Mutations in a minibinder against a bacterial CoA-binding protein

The target is a bacterial CoA-binding protein, or possibly one domain of it: MEVVAVIGASSDTNRYSYKAMEMLEEYGHTPVPVHPREEVVRGVKVTHNLGDLAGQKIDTVTVYVNPAISDKYEKDLIAVNPKRVIFNPGAENPRLEAALAKNGIQVENACTLVLLRTNQF

The starting minibinder is: MDDGYSARLAEPIRRHARSALRIFRRYLRRARRTGRGGDARRQARRFAEAFRIALRVNSGISPRDVRRAVRRLRRVFRRAIREEERDAR

Modelled complex:
Amino acid sequence: MEVVAVIGASSDTNRYSYKAMEMLEEYGHTPVPVHPREEVVRGVKVTHNLGDLAGQKIDTVTVYVNPAISDKYEKDLIAVNPKRVIFNPGAENPRLEAALAKNGIQVENACTLVLLRTNQF
Amino acid sequence: MDDGYSARLAEPIRRHARSALRIFRRYLRRARRTGRGGDARRQARRFAEAFRIALRVNSGISPRDVRRAVRRLRRVFRRAIREEERDAR
């Protein structure tokens, strides 16, 4: 079971990132919501600055924000140094993916919901 | 890639279909390497259901369009299975 940071986590139940929080819990993982303005998502206190997770063991980061936003996370993603970063459909960022791979971080373009439901997470 | 989806489909559907197909093909390659290929048809149904659920999160996609997209993806999955079975021989 993994500790999973969710970039773009939202309390809006109609968002993929909210559903991702829910399904991660359902499948026995520990989601860590990351968003600059949200306070609590599904009862979990939101981390406003991804860099605050550096030094914690984060297994996977799953990205639900567009490239213009995710570009801003490059330094913090490298500092957090997860085993893997997943870019969900619509969030693909080839430049960031290459930068992360250069730093030894595995990258994957995949729908997290599909990975979880098919036991491919 | 030739996934059976056309430019006529809404872009959110195409993005999720490409993602699901990529994951399914990876599953098939792993299953071949580990001798677990006998479950491919059952897994195709699981992937199709996972795809349906993912599309349903987007309230802008009608139930009819979801059903159509799922039918097309199931055909693409069956093609992928046949291709992997041929390559395994």

The structures and all effects on binding come from computation, so they are plausible estimates and none has been measured.

The first mutant combines L9V and N58P and is predicted to bind better than the starting design. Binder position 9, in helix 1, has no lasting contact with the target as Leu or Val. Position 58, in the loop after helix 2, lies against the target's Tyr16 as either Asn or Pro, and the binder's Val57 now also reaches the target's Arg15. Proline may stiffen the loop and offer the aromatic ring a less polar neighbour, though the two mutations cannot be separated. This mutant becomes the parent.

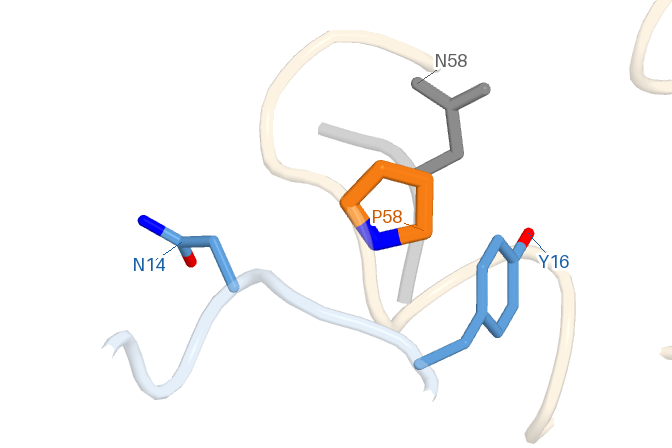
N58P beside target Asn14 and Tyr16, with the old side chain gray, the new one orange and target residues blue. In every panel, a dashed line is a polar contact in that particular model; only those that persist from model to model count as bonds in the text.

With R26L and F47Y, computed binding goes down sharply, and the parent is kept. In the parent, Arg26 on helix 1 forms a salt bridge with the target's Glu108, while Phe47 on helix 2 rests on the target's Val114, Thr118 and Gln120. The mutant cannot be placed reliably, so its contacts are unknown. Leucine cannot make the salt bridge, and tyrosine adds a hydroxyl that may be hard to accommodate. Either could be responsible.

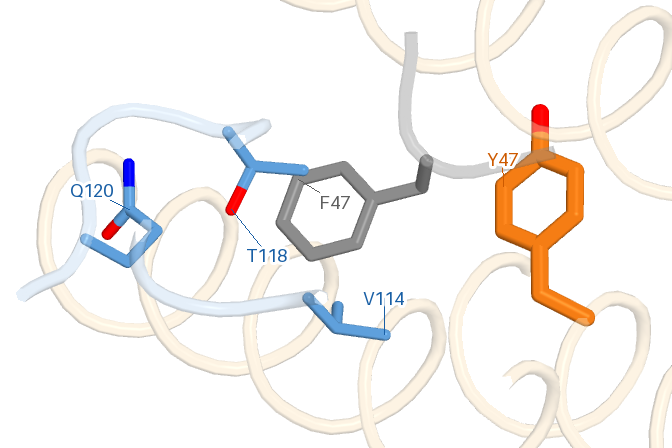
F47Y laid onto the parent's pose, with target Val114, Thr118 and Gln120.

Y27A together with A54V is predicted to be beneficial. On binder helix 2, Val54 keeps the backbone hydrogen bond that alanine made to the target's Tyr16 and adds packing against Tyr16 and Leu113, plausibly filling spare hydrophobic space. On helix 1, Ala27 only grazes the target's Gln120, where tyrosine had rested. Elsewhere, the binder's Arg46 settles against target Thr118, while its His16 and Phe47 lose touch with Cys111 and Gln120 respectively. Val54 is the easier explanation for the gain, but it is not tested alone. Both mutations are carried into the new parent.

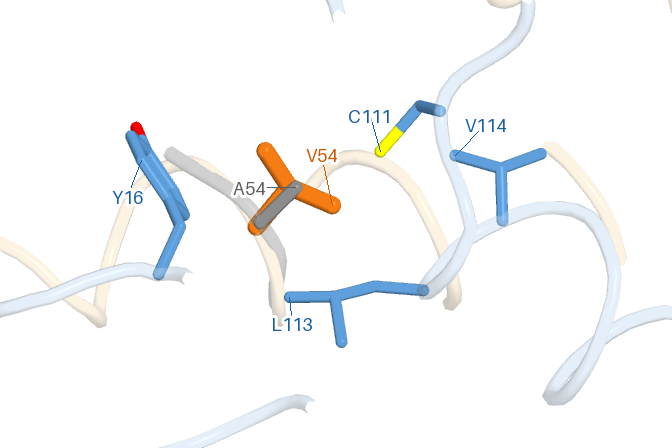
A54V with target Tyr16, Cys111, Leu113 and Val114.

Adding I53E and G60E is predicted to be neutral. Ile53 on binder helix 2 leans on the target's Arg117. Glutamate keeps that contact and forms salt bridges with both Arg117 and Lys19, and the binder's Val54 also reaches target Cys111. Loop position 60 stays clear of the target either way. The cost of taking charged groups out of water may cancel what the salt bridges offer. The parent is unchanged.

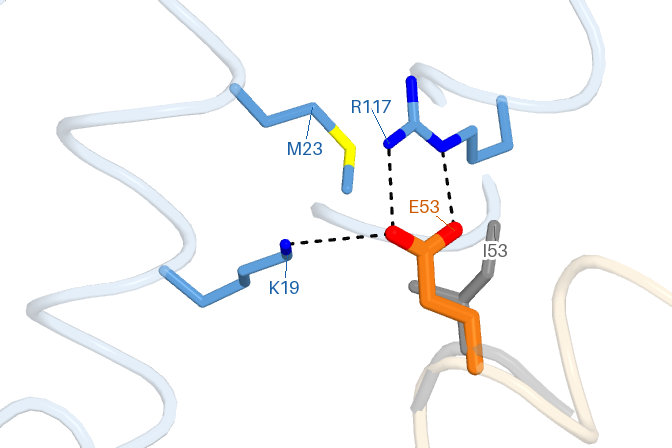
I53E with target Lys19, Met23 and Arg117.

Pairing I53E with S59P also leaves computed binding about level. This time the binder's Glu53 trades isoleucine's packing for a salt bridge to the target's Arg117 alone. In the binder loop, Pro59 sits against the target's Asn14, which serine only brushed. Neither new contact brings an evident advantage, and neither mutation is kept.

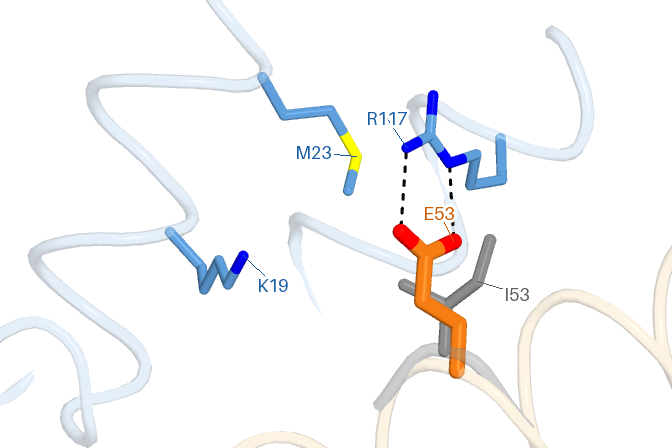
I53E near target Lys19, Met23 and Arg117.

R15D with I53E makes little difference to the modelled interaction, so the parent stands. The binder's Arg15, on helix 1, lies across the target's Pro89 and Gly90, whereas the shorter aspartate hardly reaches Pro89. Glu53 again bridges to target Lys19 and Arg117, and the binder's Tyr5 picks up target Gly8, His35 and Pro36. Gains may be offsetting a loss here, or the Arg15 contact may simply be worth little.

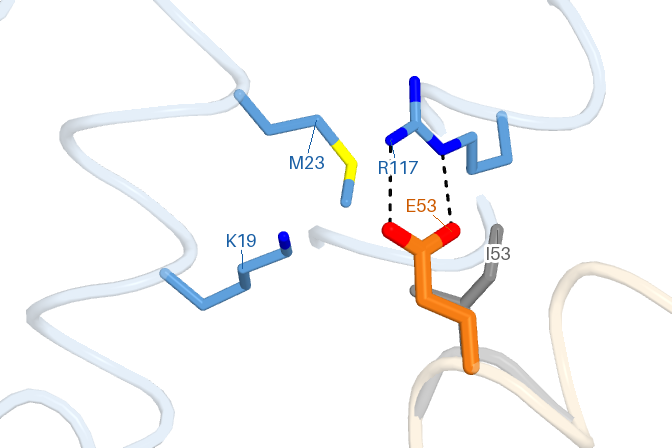
I53E alongside target Lys19, Met23 and Arg117.

The mutant with I23N and R46I is a far poorer predicted binder and is set aside. In the parent, Ile23 on helix 1 nestles among the target's Ala110, Val114, Leu115 and Gln120. Arg46 on helix 2 lies along the target's Thr118 and hydrogen bonds to its backbone. No dependable pose emerges for the mutant. Asparagine is probably too polar for that largely hydrophobic patch, but an isoleucine side chain also cannot make arginine's hydrogen bond, so both may contribute.

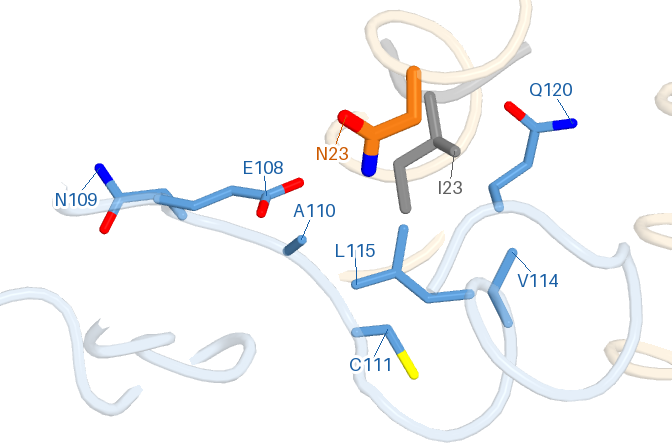
I23N laid onto the parent's pose, with target residues including Ala110, Val114, Leu115 and Gln120.

For R46K and S59E, the predicted effect is neutral. The binder's Lys46 loses the hydrogen bond to target Thr118 and stays only marginally in contact. In the loop, Glu59 reaches further than serine, lying against the target's Asn14 and hydrogen bonding to it. Unless this compensates, the Arg46 hydrogen bond looks dispensable, which would point to I23N as the larger problem in the previous mutant. The parent stays.

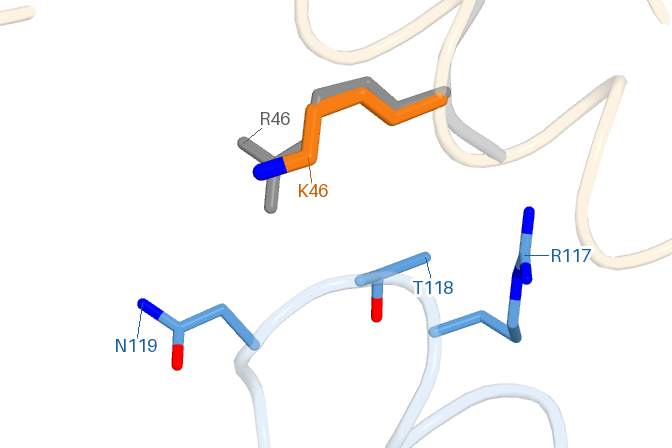
R46K with target Arg117, Thr118 and Asn119.

The modelled interaction gets much weaker with H16M and F47R, and both are dropped. The parent's His16, on helix 1, touches the target's Tyr16 and Pro89, and its Phe47 covers Val114 and Thr118. The mutant's placement is too uncertain to read contacts from. Methionine gives up a flat ring between two ring-bearing neighbours, while arginine brings a charge to a mostly nonpolar contact, close to the target's own Arg117. Both are plausible liabilities.

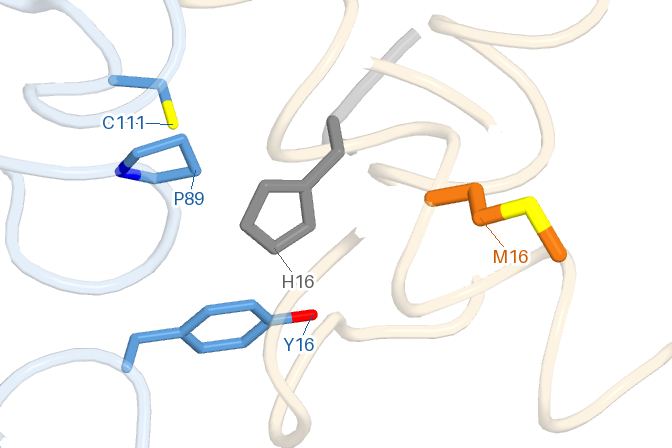
H16M laid onto the parent's pose, with target Tyr16, Pro89 and Cys111.

F47M and A50R, both on binder helix 2, are predicted to be strongly deleterious, again without a trustworthy pose. The parent, which is retained, has Ala50 tucked against the target's Val114 and Arg117. An arginine there would probably be crowded and repelled by Arg117. Methionine stays hydrophobic but may not reproduce the fit of the Phe47 ring on target Val114 and Thr118. Every replacement of Phe47 so far accompanies a large predicted loss, though always with a second mutation.

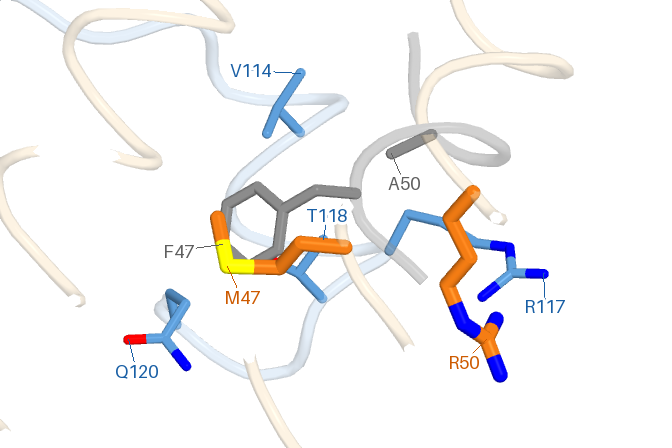
A50R and F47M laid onto the parent's pose, with target Val114, Arg117, Thr118 and Gln120.

Combining S19R with I53L gives a mutant predicted to bind much worse, and it is not kept. The parent's Ser19, on helix 1, hydrogen bonds to the backbone of the target's Cys111, and its Ile53 meets Arg117. The mutant has no convincing bound arrangement. Leucine is a mild change at a position that tolerates glutamate, so the likelier cause is the long arginine replacing a small side chain that sits close to the target backbone.

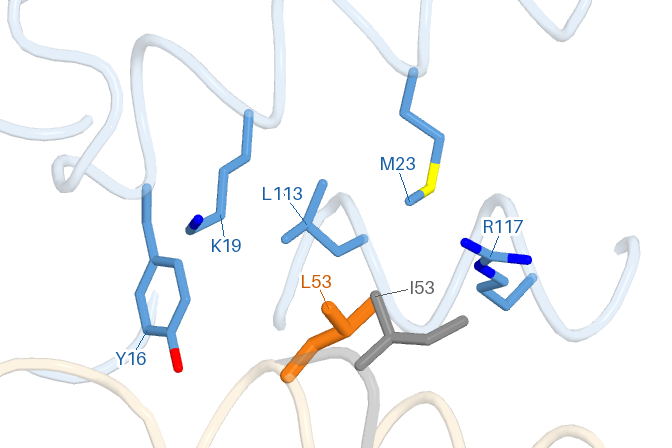
I53L with target Tyr16, Lys19, Met23, Leu113 and Arg117.

Computed binding falls steeply with R22Q and I23F, leaving the parent in place. On binder helix 1, Gln22 loses the hydrogen bond arginine made to the backbone of target Asn109. Phe23 still meets the target's Ala110 and Leu115 but no longer Val114 or Gln120, and the bond from binder Ser19 to target Cys111 disappears too. This suggests the ring is too bulky to seat the helix as isoleucine does, although R22Q may share the blame.

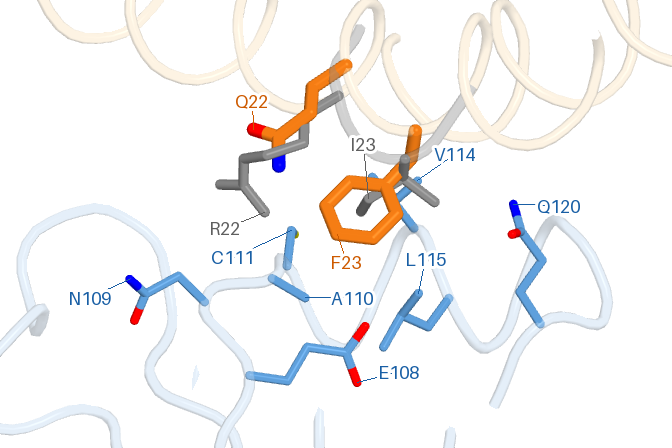
I23F and R22Q with target residues including Asn109, Ala110, Cys111, Val114 and Leu115.

P12T with R15D is about as good a predicted binder as the parent, which it does not replace. On helix 1, Thr12 skims the target's Tyr16, where proline had no persistent contact. Asp15 again lets go of target Gly90 and keeps only a faint contact with Pro89, while the binder's His16 and Val54 both gain target Cys111. This stretch of the helix seems forgiving.

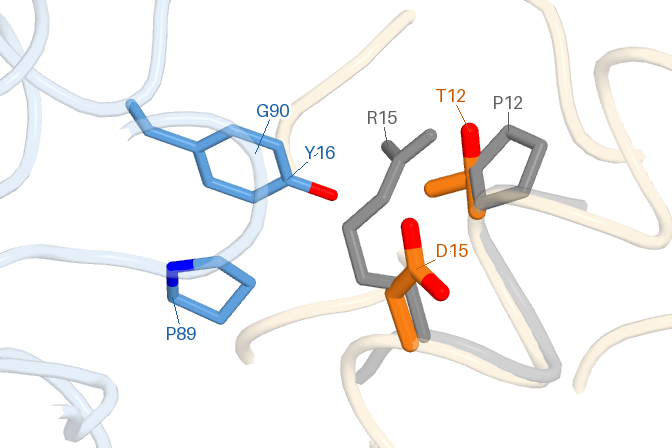
R15D and P12T with target Tyr16, Pro89 and Gly90.

R22E and P58D together leave the modelled interaction essentially unchanged, and are not carried forward. The binder's Glu22 loses the hydrogen bond to target Asn109, and its Asp58 has little of proline's contact with target Tyr16. Meanwhile binder Phe47 regains target Gln120, and Val54 reaches Cys111. Tolerating a charge reversal at 22 suggests that I23F was the main trouble in the R22Q and I23F pair. Pro58 does not look essential either.

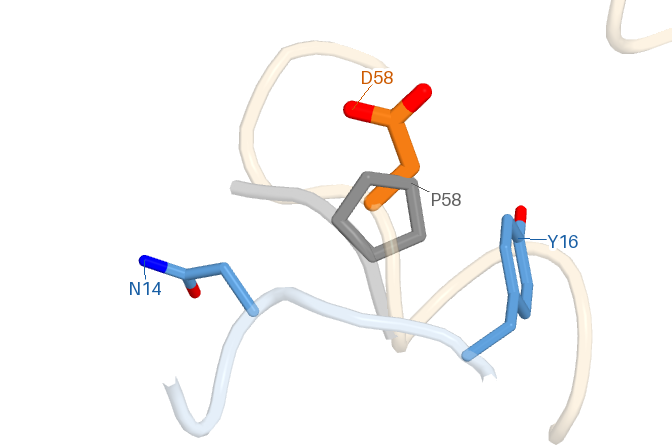
P58D with target Asn14 and Tyr16.

A neutral prediction comes back for R15D with H16Y, so the parent remains. The binder's Asp15 has no stable target contact, but its new tyrosine keeps histidine's contacts with target Tyr16 and Pro89 and adds Cys111. One aromatic ring can apparently stand in for another here. Near the binder's N-terminus, Asp3 forms a salt bridge with target Arg15, the Gly4 backbone hydrogen bonds to Asn66, and Tyr5 meets Gly8, all without a net predicted gain.

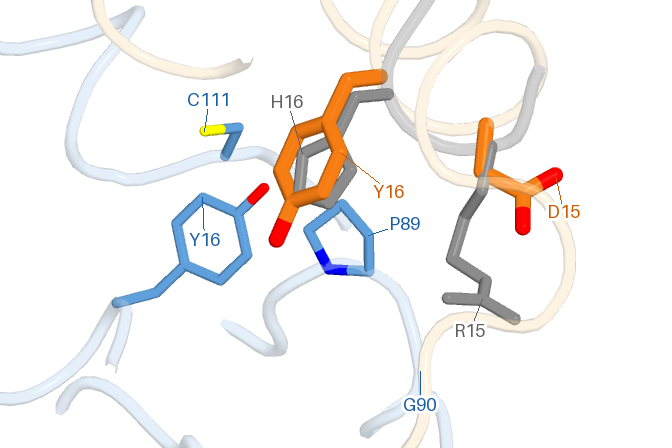
H16Y and R15D with target Tyr16, Pro89, Gly90 and Cys111.

With H16K and I53F, the modelled interaction is far weaker, and the mutant is discarded. The binder shifts on the target, and its Lys16 holds neither of histidine's contacts with Tyr16 and Pro89. Phe53 lies against target Lys19, Met23 and Leu113 instead of Arg117, which the binder's Ala50 also leaves. Binder Tyr5 gains target Gly8, His35 and Pro36, but this does not make up the difference. Losing the ring at 16, adding bulk at 53, or both could drive the shift.

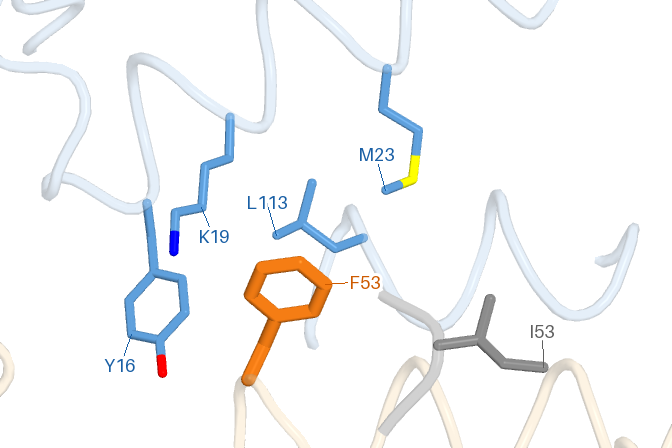
I53F with the parent laid onto the mutant's pose, showing target Tyr16, Lys19, Met23 and Leu113.

The best design overall carries L9V, Y27A, A54V and N58P. It has a confidently modelled interface and is predicted to bind better than the starting design: MDDGYSARVAEPIRRHARSALRIFRRALRRARRTGRGGDARRQARRFAEAFRIVLRVPSGISPRDVRRAVRRLRRVFRRAIREEERDAR

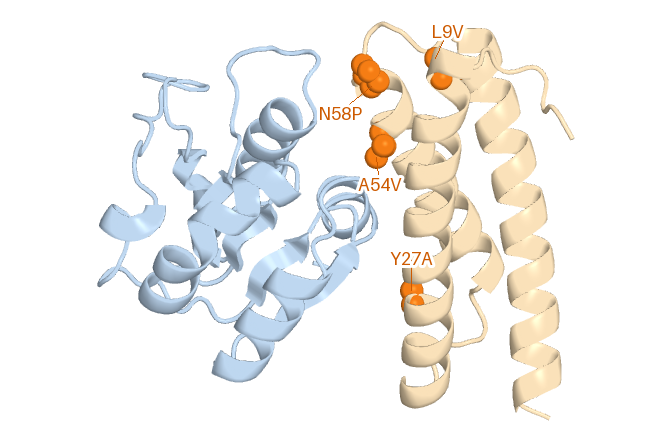
The final complex, with the target pale blue, the binder pale orange and side chains that differ from the start as orange spheres.

The predictions favor a closely fitted hydrophobic centre, with the caveat that every mutation was tried in a pair. That means isoleucine at binder position 23 against target Ala110, Val114 and Leu115, phenylalanine at 47 over Val114 and Thr118, a small alanine at 50, and valine at 54 against Tyr16 and Leu113. They also favor serine at binder position 19 for the target's Cys111 backbone, and a ring, His or Tyr, at 16 between target Tyr16 and Pro89. The binder's Arg26 is worth keeping for its salt bridge to target Glu108.

Binder positions 15, 22, 46, 58, 59 and 60 accept at least some changes, and 53 takes Ile or Glu, but extra salt bridges and hydrogen bonds at these edges bring no clear predicted gain. The changes to avoid are those seen in the large predicted losses: a polar or bulky residue at 23, replacing Phe47, arginine at 19 or 50, a flexible chain in place of the ring at 16, and possibly phenylalanine at 53.